# Mutating an antibody Fv against a Pelotomaculum PASTA domain-containing protein

The target is a PASTA domain-containing protein from Pelotomaculum, possibly just one domain of it. The binding site spans a helix, neighboring strands and loops.

Target sequence: MDGYPDVAGLPLSEAIEQCKALGFEVDIVITRPVRDVPGGKLRAVRFNIVSKNNGVLTVVVEDTRKGGG

Starting heavy and light variable domains: VH: EVQLLESGPGLVKPSQTLSLTCTVSGGSGFGLLDTFSWIRQHPGKGLEWIGYIEVLGSAIYNPSLKSRVAMSVDTSKNQFSLTLSSVTAADTAVYYCARGTLTNQRPEIWGQGTLVTVSS VL: DIQMTQSPSSLSASVGDRVTIACRASQSIYNWLNWYQQKPGKAPKLLIYAASNLQSGVPSRFSGSGSGTDFTLTISSVRPEDFATYFCQQTLREHTTFGQGTKVDIK

Structure prediction before any mutation:
Amino acid sequence: MDGYPDVAGLPLSEAIEQCKALGFEVDIVITRPVRDVPGGKLRAVRFNIVSKNNGVLTVVVEDTRKGGG
Amino acid sequence: EVQLLESGPGLVKPSQTLSLTCTVSGGSGFGLLDTFSWIRQHPGKGLEWIGYIEVLGSAIYNPSLKSRVAMSVDTSKNQFSLTLSSVTAADTAVYYCARGTLTNQRPEIWGQGTLVTVSS
Amino acid sequence: DIQMTQSPSSLSASVGDRVTIACRASQSIYNWLNWYQQKPGKAPKLLIYAASNLQSGVPSRFSGSGSGTDFTLTISSVRPEDFATYFCQQTLREHTTFGQGTKVDIK
Repeated sequence: MDGYPDVAGLPLSEAIEQCKALGFEVDIVITRPVRDVPGGKLRAVRFNIVSKNNGVLTVVVEDTRKGGG
Repeated sequence: EVQLLESGPGLVKPSQTLSLTCTVSGGSGFGLLDTFSWIRQHPGKGLEWIGYIEVLGSAIYNPSLKSRVAMSVDTSKNQFSLTLSSVTAADTAVYYCARGTLTNQRPEIWGQGTLVTVSS
Repeated sequence: DIQMTQSPSSLSASVGDRVTIACRASQSIYNWLNWYQQKPGKAPKLLIYAASNLQSGVPSRFSGSGSGTDFTLTISSVRPEDFATYFCQQTLREHTTFGQGTKVDIK
């Protein structure tokens, strides 16, 4: 357990760095369609180890412009 | 094929702001995971990473330059830009723009570079 | 910051020689190291990524090895077009850093 990245809620770039610091290559899956490009932020949801040195980082676009209308 | 080209003034006076634009051509536009980097090389020296910006606007800067640097991206023009304020002769360098992705975390496509000289 | 130190700073070689260049990281970077070749007036060109993976289109005489803190770029039999400056780069951290370069000159 000490070697498992704790990435939930991190900005994507920080999550990737955490995974790499534990020796994992990272593939990314975005779980929601992007409605708009400007005003969003990529955030990590979870990391799943797929093989010895590889994992899949699940990512969402956090809509920081939500509520506008 | 994707190509990057730096543009901006080649000569800047001390204390002014250096402004550069990178124009990206030959591709299908900007993807959500793309990163856009600026790297510079001082005369006769190695490479210094200035920072990168993501398509959505999040930027990470070299801590030694962070107080003077800003980056922006304009997806409608396929451009991204660098400003560096309060320049001195130490900022004289060839400036490269580069495109990569968050998944590879390496600049795979580089511009040709543009020399910026800071001199009175 | 992770400092990257290359050795030697310069070397001279004859065509056909085996050339080795070392890169040392100030802390473990696992295999998150790239090698670049740069010719005068040109942008750097990626040769090796993740310590040992040859970039597409790069001749097989180039190879990379190492992990942790100590890395090596090898040119098995140097050719005239290989006389250039070579840089390593760590990509573990968002703040990527480069070695100072190794200039390979013709003897």

Numbering runs sequentially along each chain, not by an antibody convention. Binder residues are labeled heavy or light; the residues they contact belong to the target. All structures and binding effects here are model predictions, not experimental findings. Each trial mutates the reference, the best design so far, and is compared with it.

## Trial 1: light p.Leu92Trp

Light Leu92, in CDR-L3, packs against Lys20 and Ala21 on the target helix. Tryptophan is strongly disfavored by the calculation. No reliable pose emerges, perhaps because the indole is too bulky here.

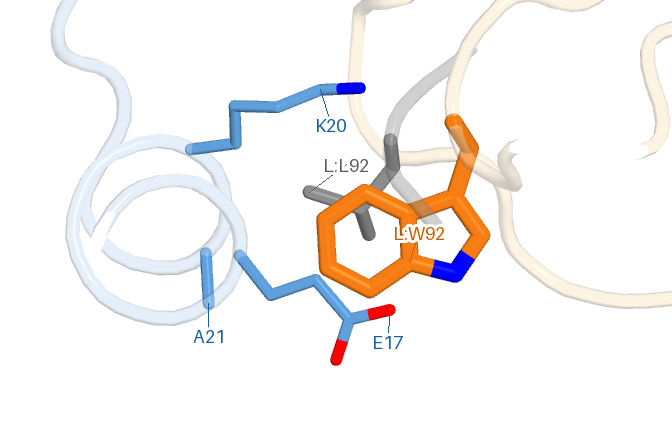
Light p.Leu92Trp near Glu17, Lys20 and Ala21, with the old side chain gray, the new one orange and target residues blue. Only one of the repeated predictions is pictured each time, with dashes for its possible hydrogen bonds; some don't hold up in repeat predictions, and the text doesn't count them.

## Trial 2: heavy p.Leu56Gly + light p.Leu92Val

Heavy Leu56, in CDR-H2, rests on Gly40 and Leu42, and light Leu92 on Lys20 and Ala21. Predicted binding is essentially unchanged, so neither mutation is kept. Gly56 only grazes Gly39 and Gly40, while Val92 retains both partners. Both leucines may be dispensable, or the effects may cancel.

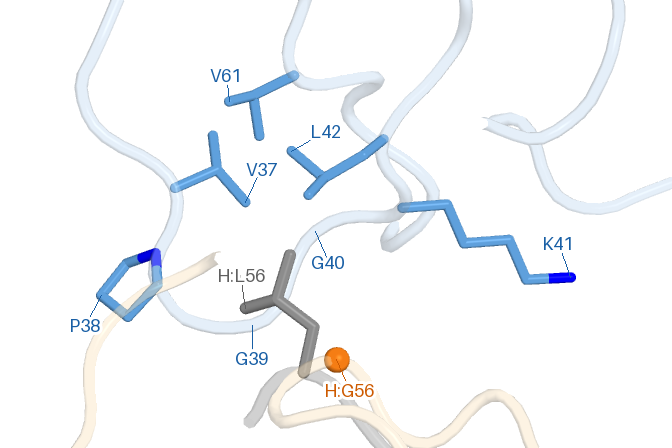
Heavy p.Leu56Gly near Gly39, Gly40 and Leu42.

## Trial 3: light p.Arg93Pro

Light Arg93 lies against Glu17 and forms a salt bridge with it. Proline is expected to reduce affinity sharply. The complex cannot be placed with confidence; besides removing the charge, proline may distort CDR-L3.

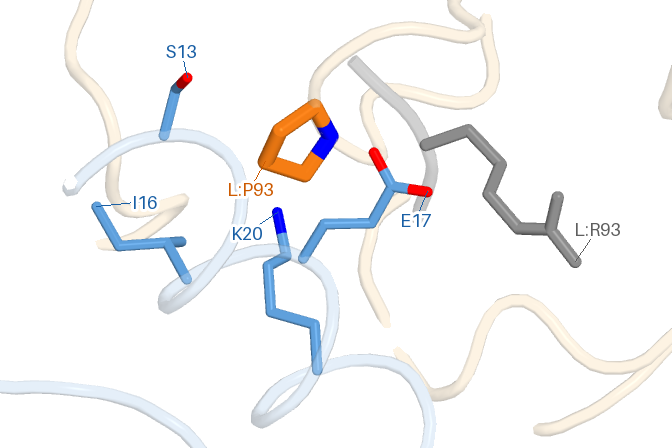
Light p.Arg93Pro, overlaid on the reference pose, near Glu17 and Lys20.

## Trial 4: heavy p.Leu56Ile + light p.Leu92Arg

These mutations again replace heavy Leu56, on Gly40 and Leu42, and light Leu92, on Lys20 and Ala21. The pair underperforms badly in silico, with no dependable pose. Arginine might repel Lys20, but isoleucine's branching could also be responsible.

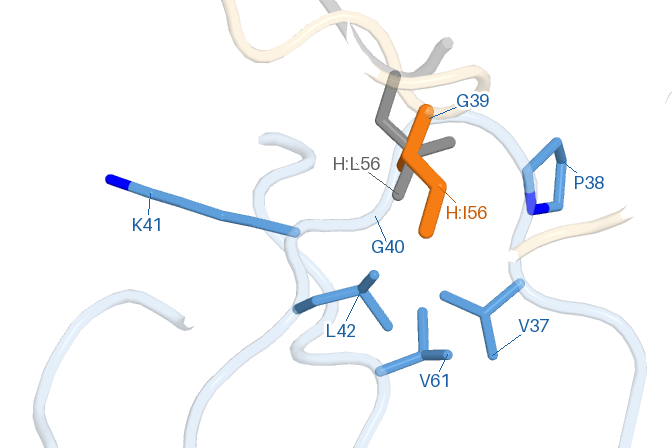
Heavy p.Leu56Ile near Gly40, Lys41 and Leu42.

## Trial 5: light p.Trp32Phe + light p.Leu92Val

Light Trp32, in CDR-L1, touches Lys20, Phe24 and Glu25 and hydrogen-bonds to the Lys20 backbone; light Leu92 touches Lys20 and Ala21. Predicted binding is improved, and the pair enters the reference.

Phe32 lies on Lys20, Gly23 and Glu25, and Val92 on Lys20 alone. Light Asn31 gains a hydrogen bond to Glu25, while light Arg93 loses its salt bridge. Smaller side chains may settle better around Lys20, though neither mutation is tested alone.

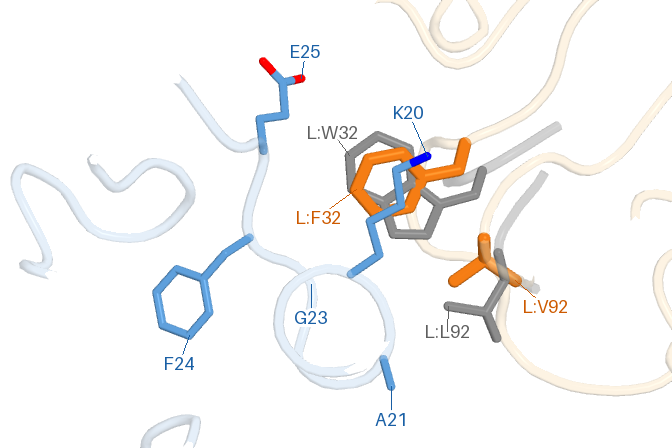
Light p.Trp32Phe + light p.Leu92Val near Lys20, Ala21, Gly23, Phe24 and Glu25.

## Trial 6: light p.Glu94Pro

Light Glu94 touches Ser13 and Glu17 and hydrogen-bonds to Ser13 and the Glu14 backbone. Its own backbone bonds to Glu17, although the two negative side chains sit close together. Proline is disfavored by the calculation.

Pro94 merely packs on Glu17. Lacking an amide hydrogen, it cannot donate a backbone hydrogen bond, and the lost bonds apparently outweigh the return of the light Arg93 salt bridge.

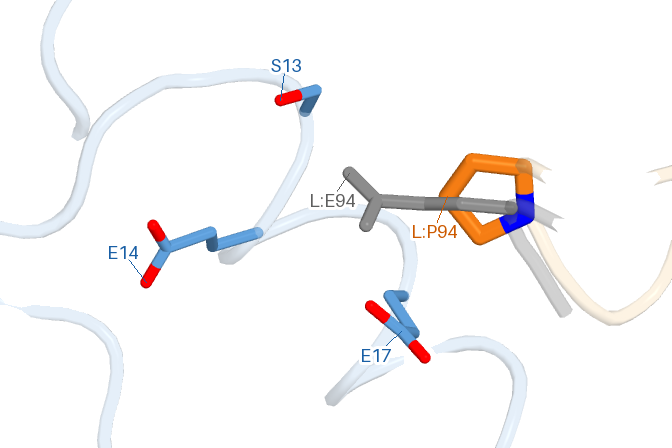
Light p.Glu94Pro near Ser13, Glu14 and Glu17.

## Trial 7: light p.Glu94Thr

Threonine replaces the same glutamate, with its bonds to Ser13, Glu14 and Glu17. This mutation is expected to enhance affinity and is carried forward.

Thr94 keeps only the backbone bond to Glu17, and light Arg93 slips off that residue. The likely benefit is removing charge repulsion while preserving the bond that proline loses.

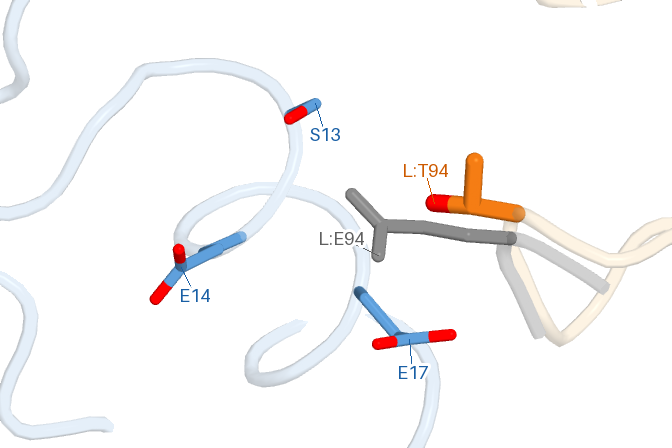
Light p.Glu94Thr near Ser13, Glu14 and Glu17.

## Trial 8: heavy p.Leu56Thr + light p.Thr94Tyr

Heavy Leu56 now covers Gly40, Lys41 and Leu42, while light Thr94 bonds through its backbone to Glu17. Predicted binding is reduced.

Thr56 reaches only Gly40. Tyr94 keeps the bond and, along with light Arg93, packs on Glu17. Lost packing is a doubtful explanation, given the earlier tolerance of Gly56; threonine's branching or tyrosine's bulk could be at fault.

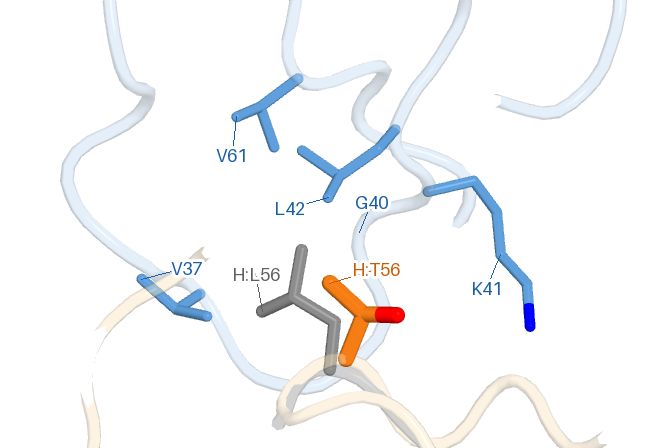
Heavy p.Leu56Thr near Gly40, Lys41 and Leu42.

## Trial 9: light p.Phe32Tyr

Light Phe32 sits against Lys20, Gly23 and Glu25. Tyrosine underperforms in silico. It stays on Lys20 and hydrogen-bonds to the Phe24 and Glu25 backbone, but the Gly23 contact and light Asn31's bond disappear. Accommodating the hydroxyl may shift the ring unfavorably.

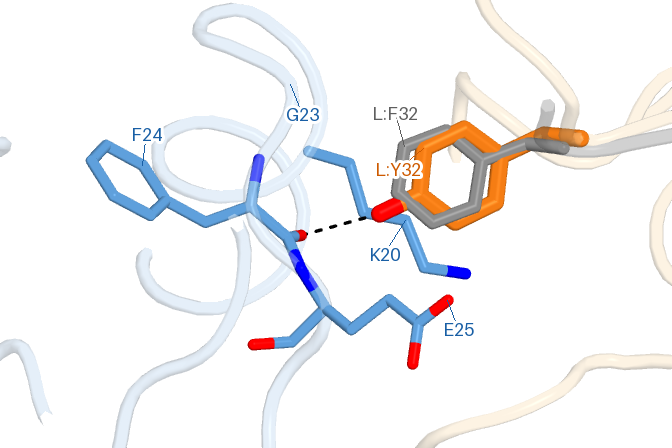
Light p.Phe32Tyr near Lys20, Gly23, Phe24 and Glu25.

## Trial 10: light p.Asn31Thr

Light Asn31 hydrogen-bonds to Glu25. With threonine, predicted binding is about the same, and the reference stands. Thr31 hardly reaches Glu25, suggesting that this bond contributes little.

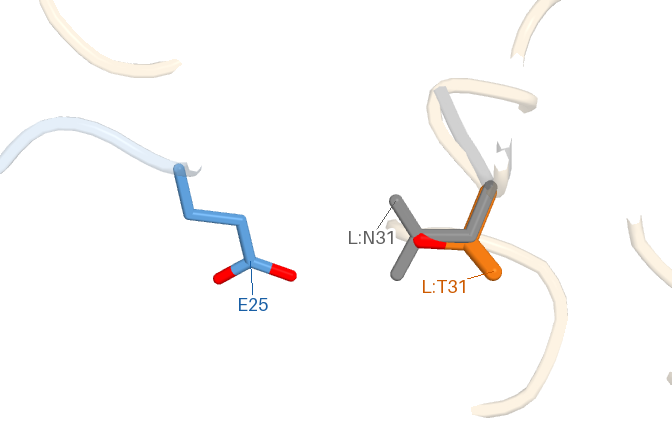
Light p.Asn31Thr beside Glu25.

## Trial 11: light p.Tyr30Phe

Light Tyr30 lies over Ala21, Leu22 and Gly23 and hydrogen-bonds to the Ala21 backbone. The calculation shows no real preference, so tyrosine stays. Phe30 loses the bond but keeps the packing, implying that the ring matters more than the hydroxyl.

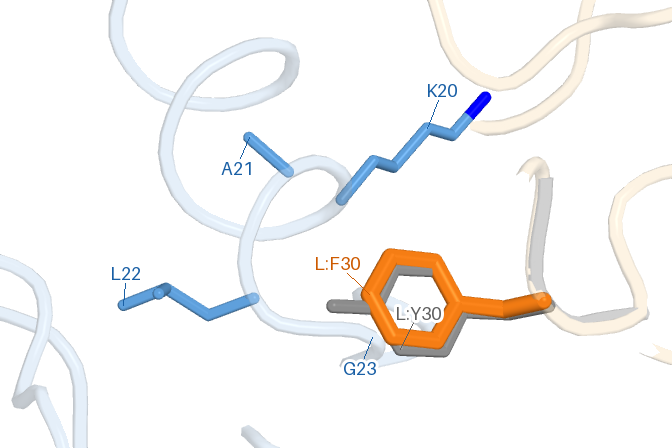
Light p.Tyr30Phe near Ala21, Leu22 and Gly23.

## Trial 12: heavy p.Leu102Asp + light p.Asn31Tyr

Heavy Leu102, in CDR-H3, contacts Leu12, and light Asn31 bonds to Glu25. Predicted binding is greatly reduced, and no convincing pose remains. Burying aspartate against leucine would be costly, but tyrosine's bulk cannot be excluded as the cause.

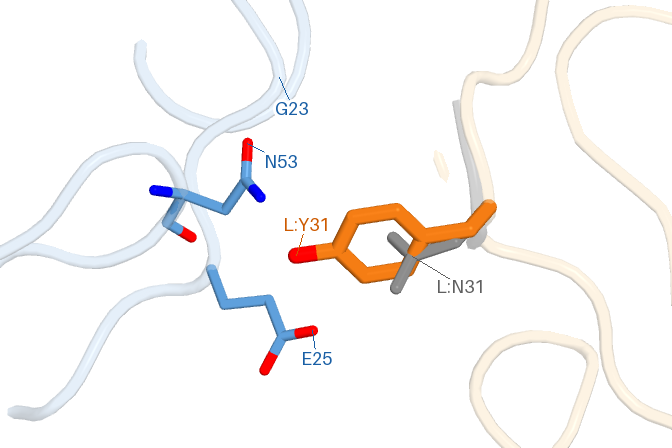
Light p.Asn31Tyr, overlaid on the reference pose, near target Gly23, Glu25 and Asn53.

## Trial 13: heavy p.Tyr52Ile

Heavy Tyr52, in CDR-H2, only brushes Ser13. Isoleucine is expected to reduce affinity. Ile52 makes no stable target contact, while light Arg93 returns to Glu17. These small shifts do not explain the result; the ring may support neighboring loops.

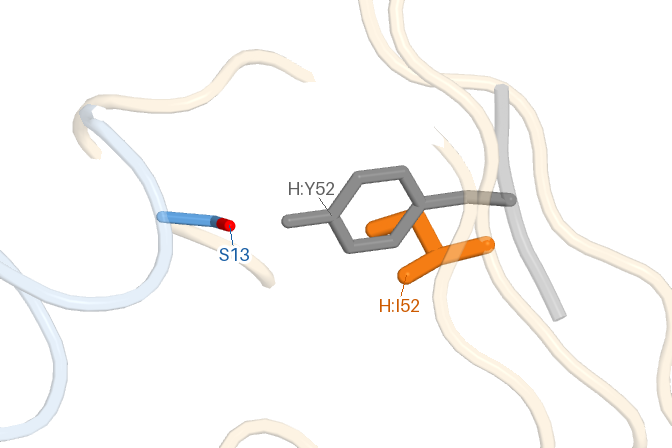
Heavy p.Tyr52Ile near Ser13.

## Trial 14: heavy p.Leu32Ile

Heavy Leu32, in CDR-H1, packs against Ile30. Predicted binding is effectively unchanged, and leucine is retained. Ile32 touches Leu42 instead, and light Phe32 picks up Phe24. One hydrophobic contact seems to substitute for another.

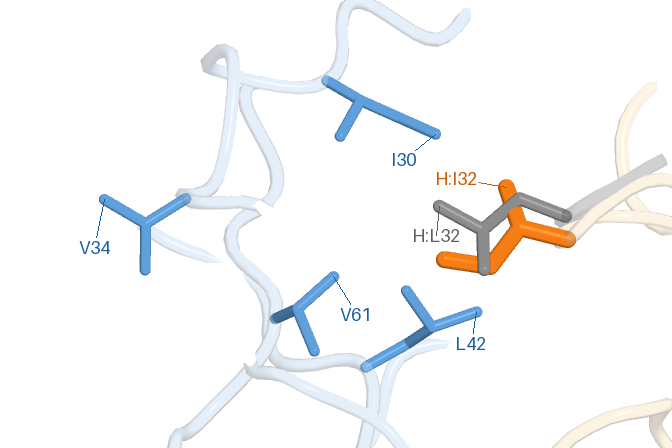
Heavy p.Leu32Ile near Ile30, Val34, Leu42 and Val61.

## Trial 15: light p.Phe32Glu

Glutamate replaces the ring resting on Lys20, Gly23 and Glu25. It is heavily disfavored by the calculation. Glu32 touches Lys20 and forms a salt bridge with it, but loses the other partners, and light Asn31 releases Glu25. The bridge probably cannot repay the lost aromatic packing, especially with negative Glu25 nearby.

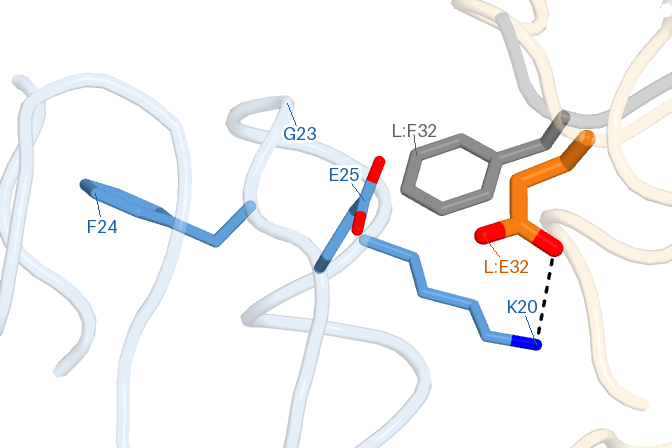
Light p.Phe32Glu near Lys20, Gly23, Phe24 and Glu25.

## Trial 16: heavy p.Leu102Tyr

Heavy Leu102 touches only Leu12. Tyrosine outperforms it in silico and joins the reference. Tyr102 reaches Leu12, Ile16, Ile28 and Leu42, apparently filling a hydrophobic patch between helix and strands. Heavy Ile60 also gains contact with Ser13, and light Arg93 with Glu17.

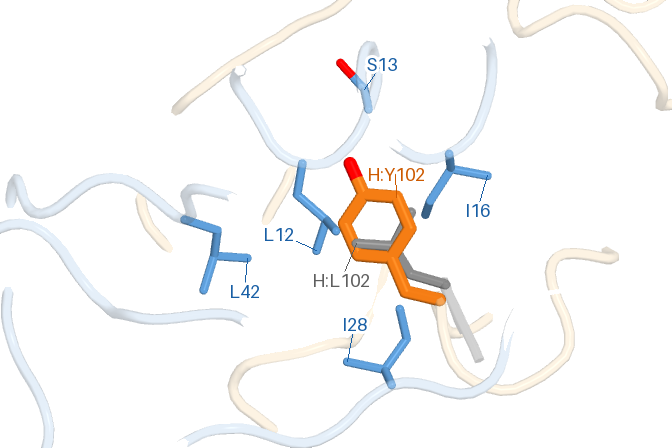
Heavy p.Leu102Tyr among Leu12, Ser13, Ile16, Ile28 and Leu42.

## The final design

The best design carries heavy p.Leu102Tyr + light p.Trp32Phe + light p.Leu92Val + light p.Glu94Thr. Its predicted binding is greatly improved over the start, with moderate confidence in the modeled interface.

Final sequences: VH: EVQLLESGPGLVKPSQTLSLTCTVSGGSGFGLLDTFSWIRQHPGKGLEWIGYIEVLGSAIYNPSLKSRVAMSVDTSKNQFSLTLSSVTAADTAVYYCARGTYTNQRPEIWGQGTLVTVSS VL: DIQMTQSPSSLSASVGDRVTIACRASQSIYNFLNWYQQKPGKAPKLLIYAASNLQSGVPSRFSGSGSGTDFTLTISSVRPEDFATYFCQQTVRTHTTFGQGTKVDIK

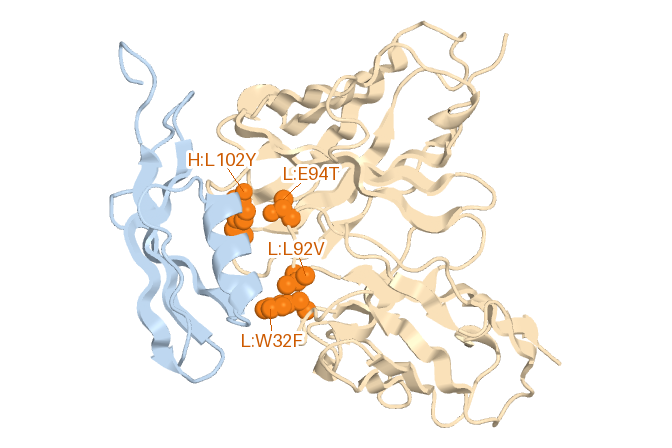
The final complex, with the target pale blue, the binder pale orange and mutated side chains as orange spheres.

## What this target wants from a binder

The predictions favor hydrophobic coverage by the heavy chain: an aromatic residue at heavy 102 over Leu12, Ile16, Ile28 and Leu42, and leucine or isoleucine at heavy 32. Heavy Tyr52 is preferred over isoleucine despite little direct contact. Heavy Leu33, on Ile28 and Ile30, and the hydrogen bonds from heavy Gln105 and light Thr91 to Lys20 persist but are untested.

Along the helix, the calculation favors phenylalanine at light 32 paired with valine at light 92, tolerates either ring tried at light 30, and prefers neutral threonine at light 94, its backbone bonded to Glu17.

The predictions argue against proline at light 93 or 94, tryptophan at light 92, and tyrosine or glutamate at light 32. Arginine at light 92 and aspartate at heavy 102 are suspect, though tested only in pairs. Overall, well-fitted nonpolar packing appears to count for more than additional side-chain hydrogen bonds or salt bridges.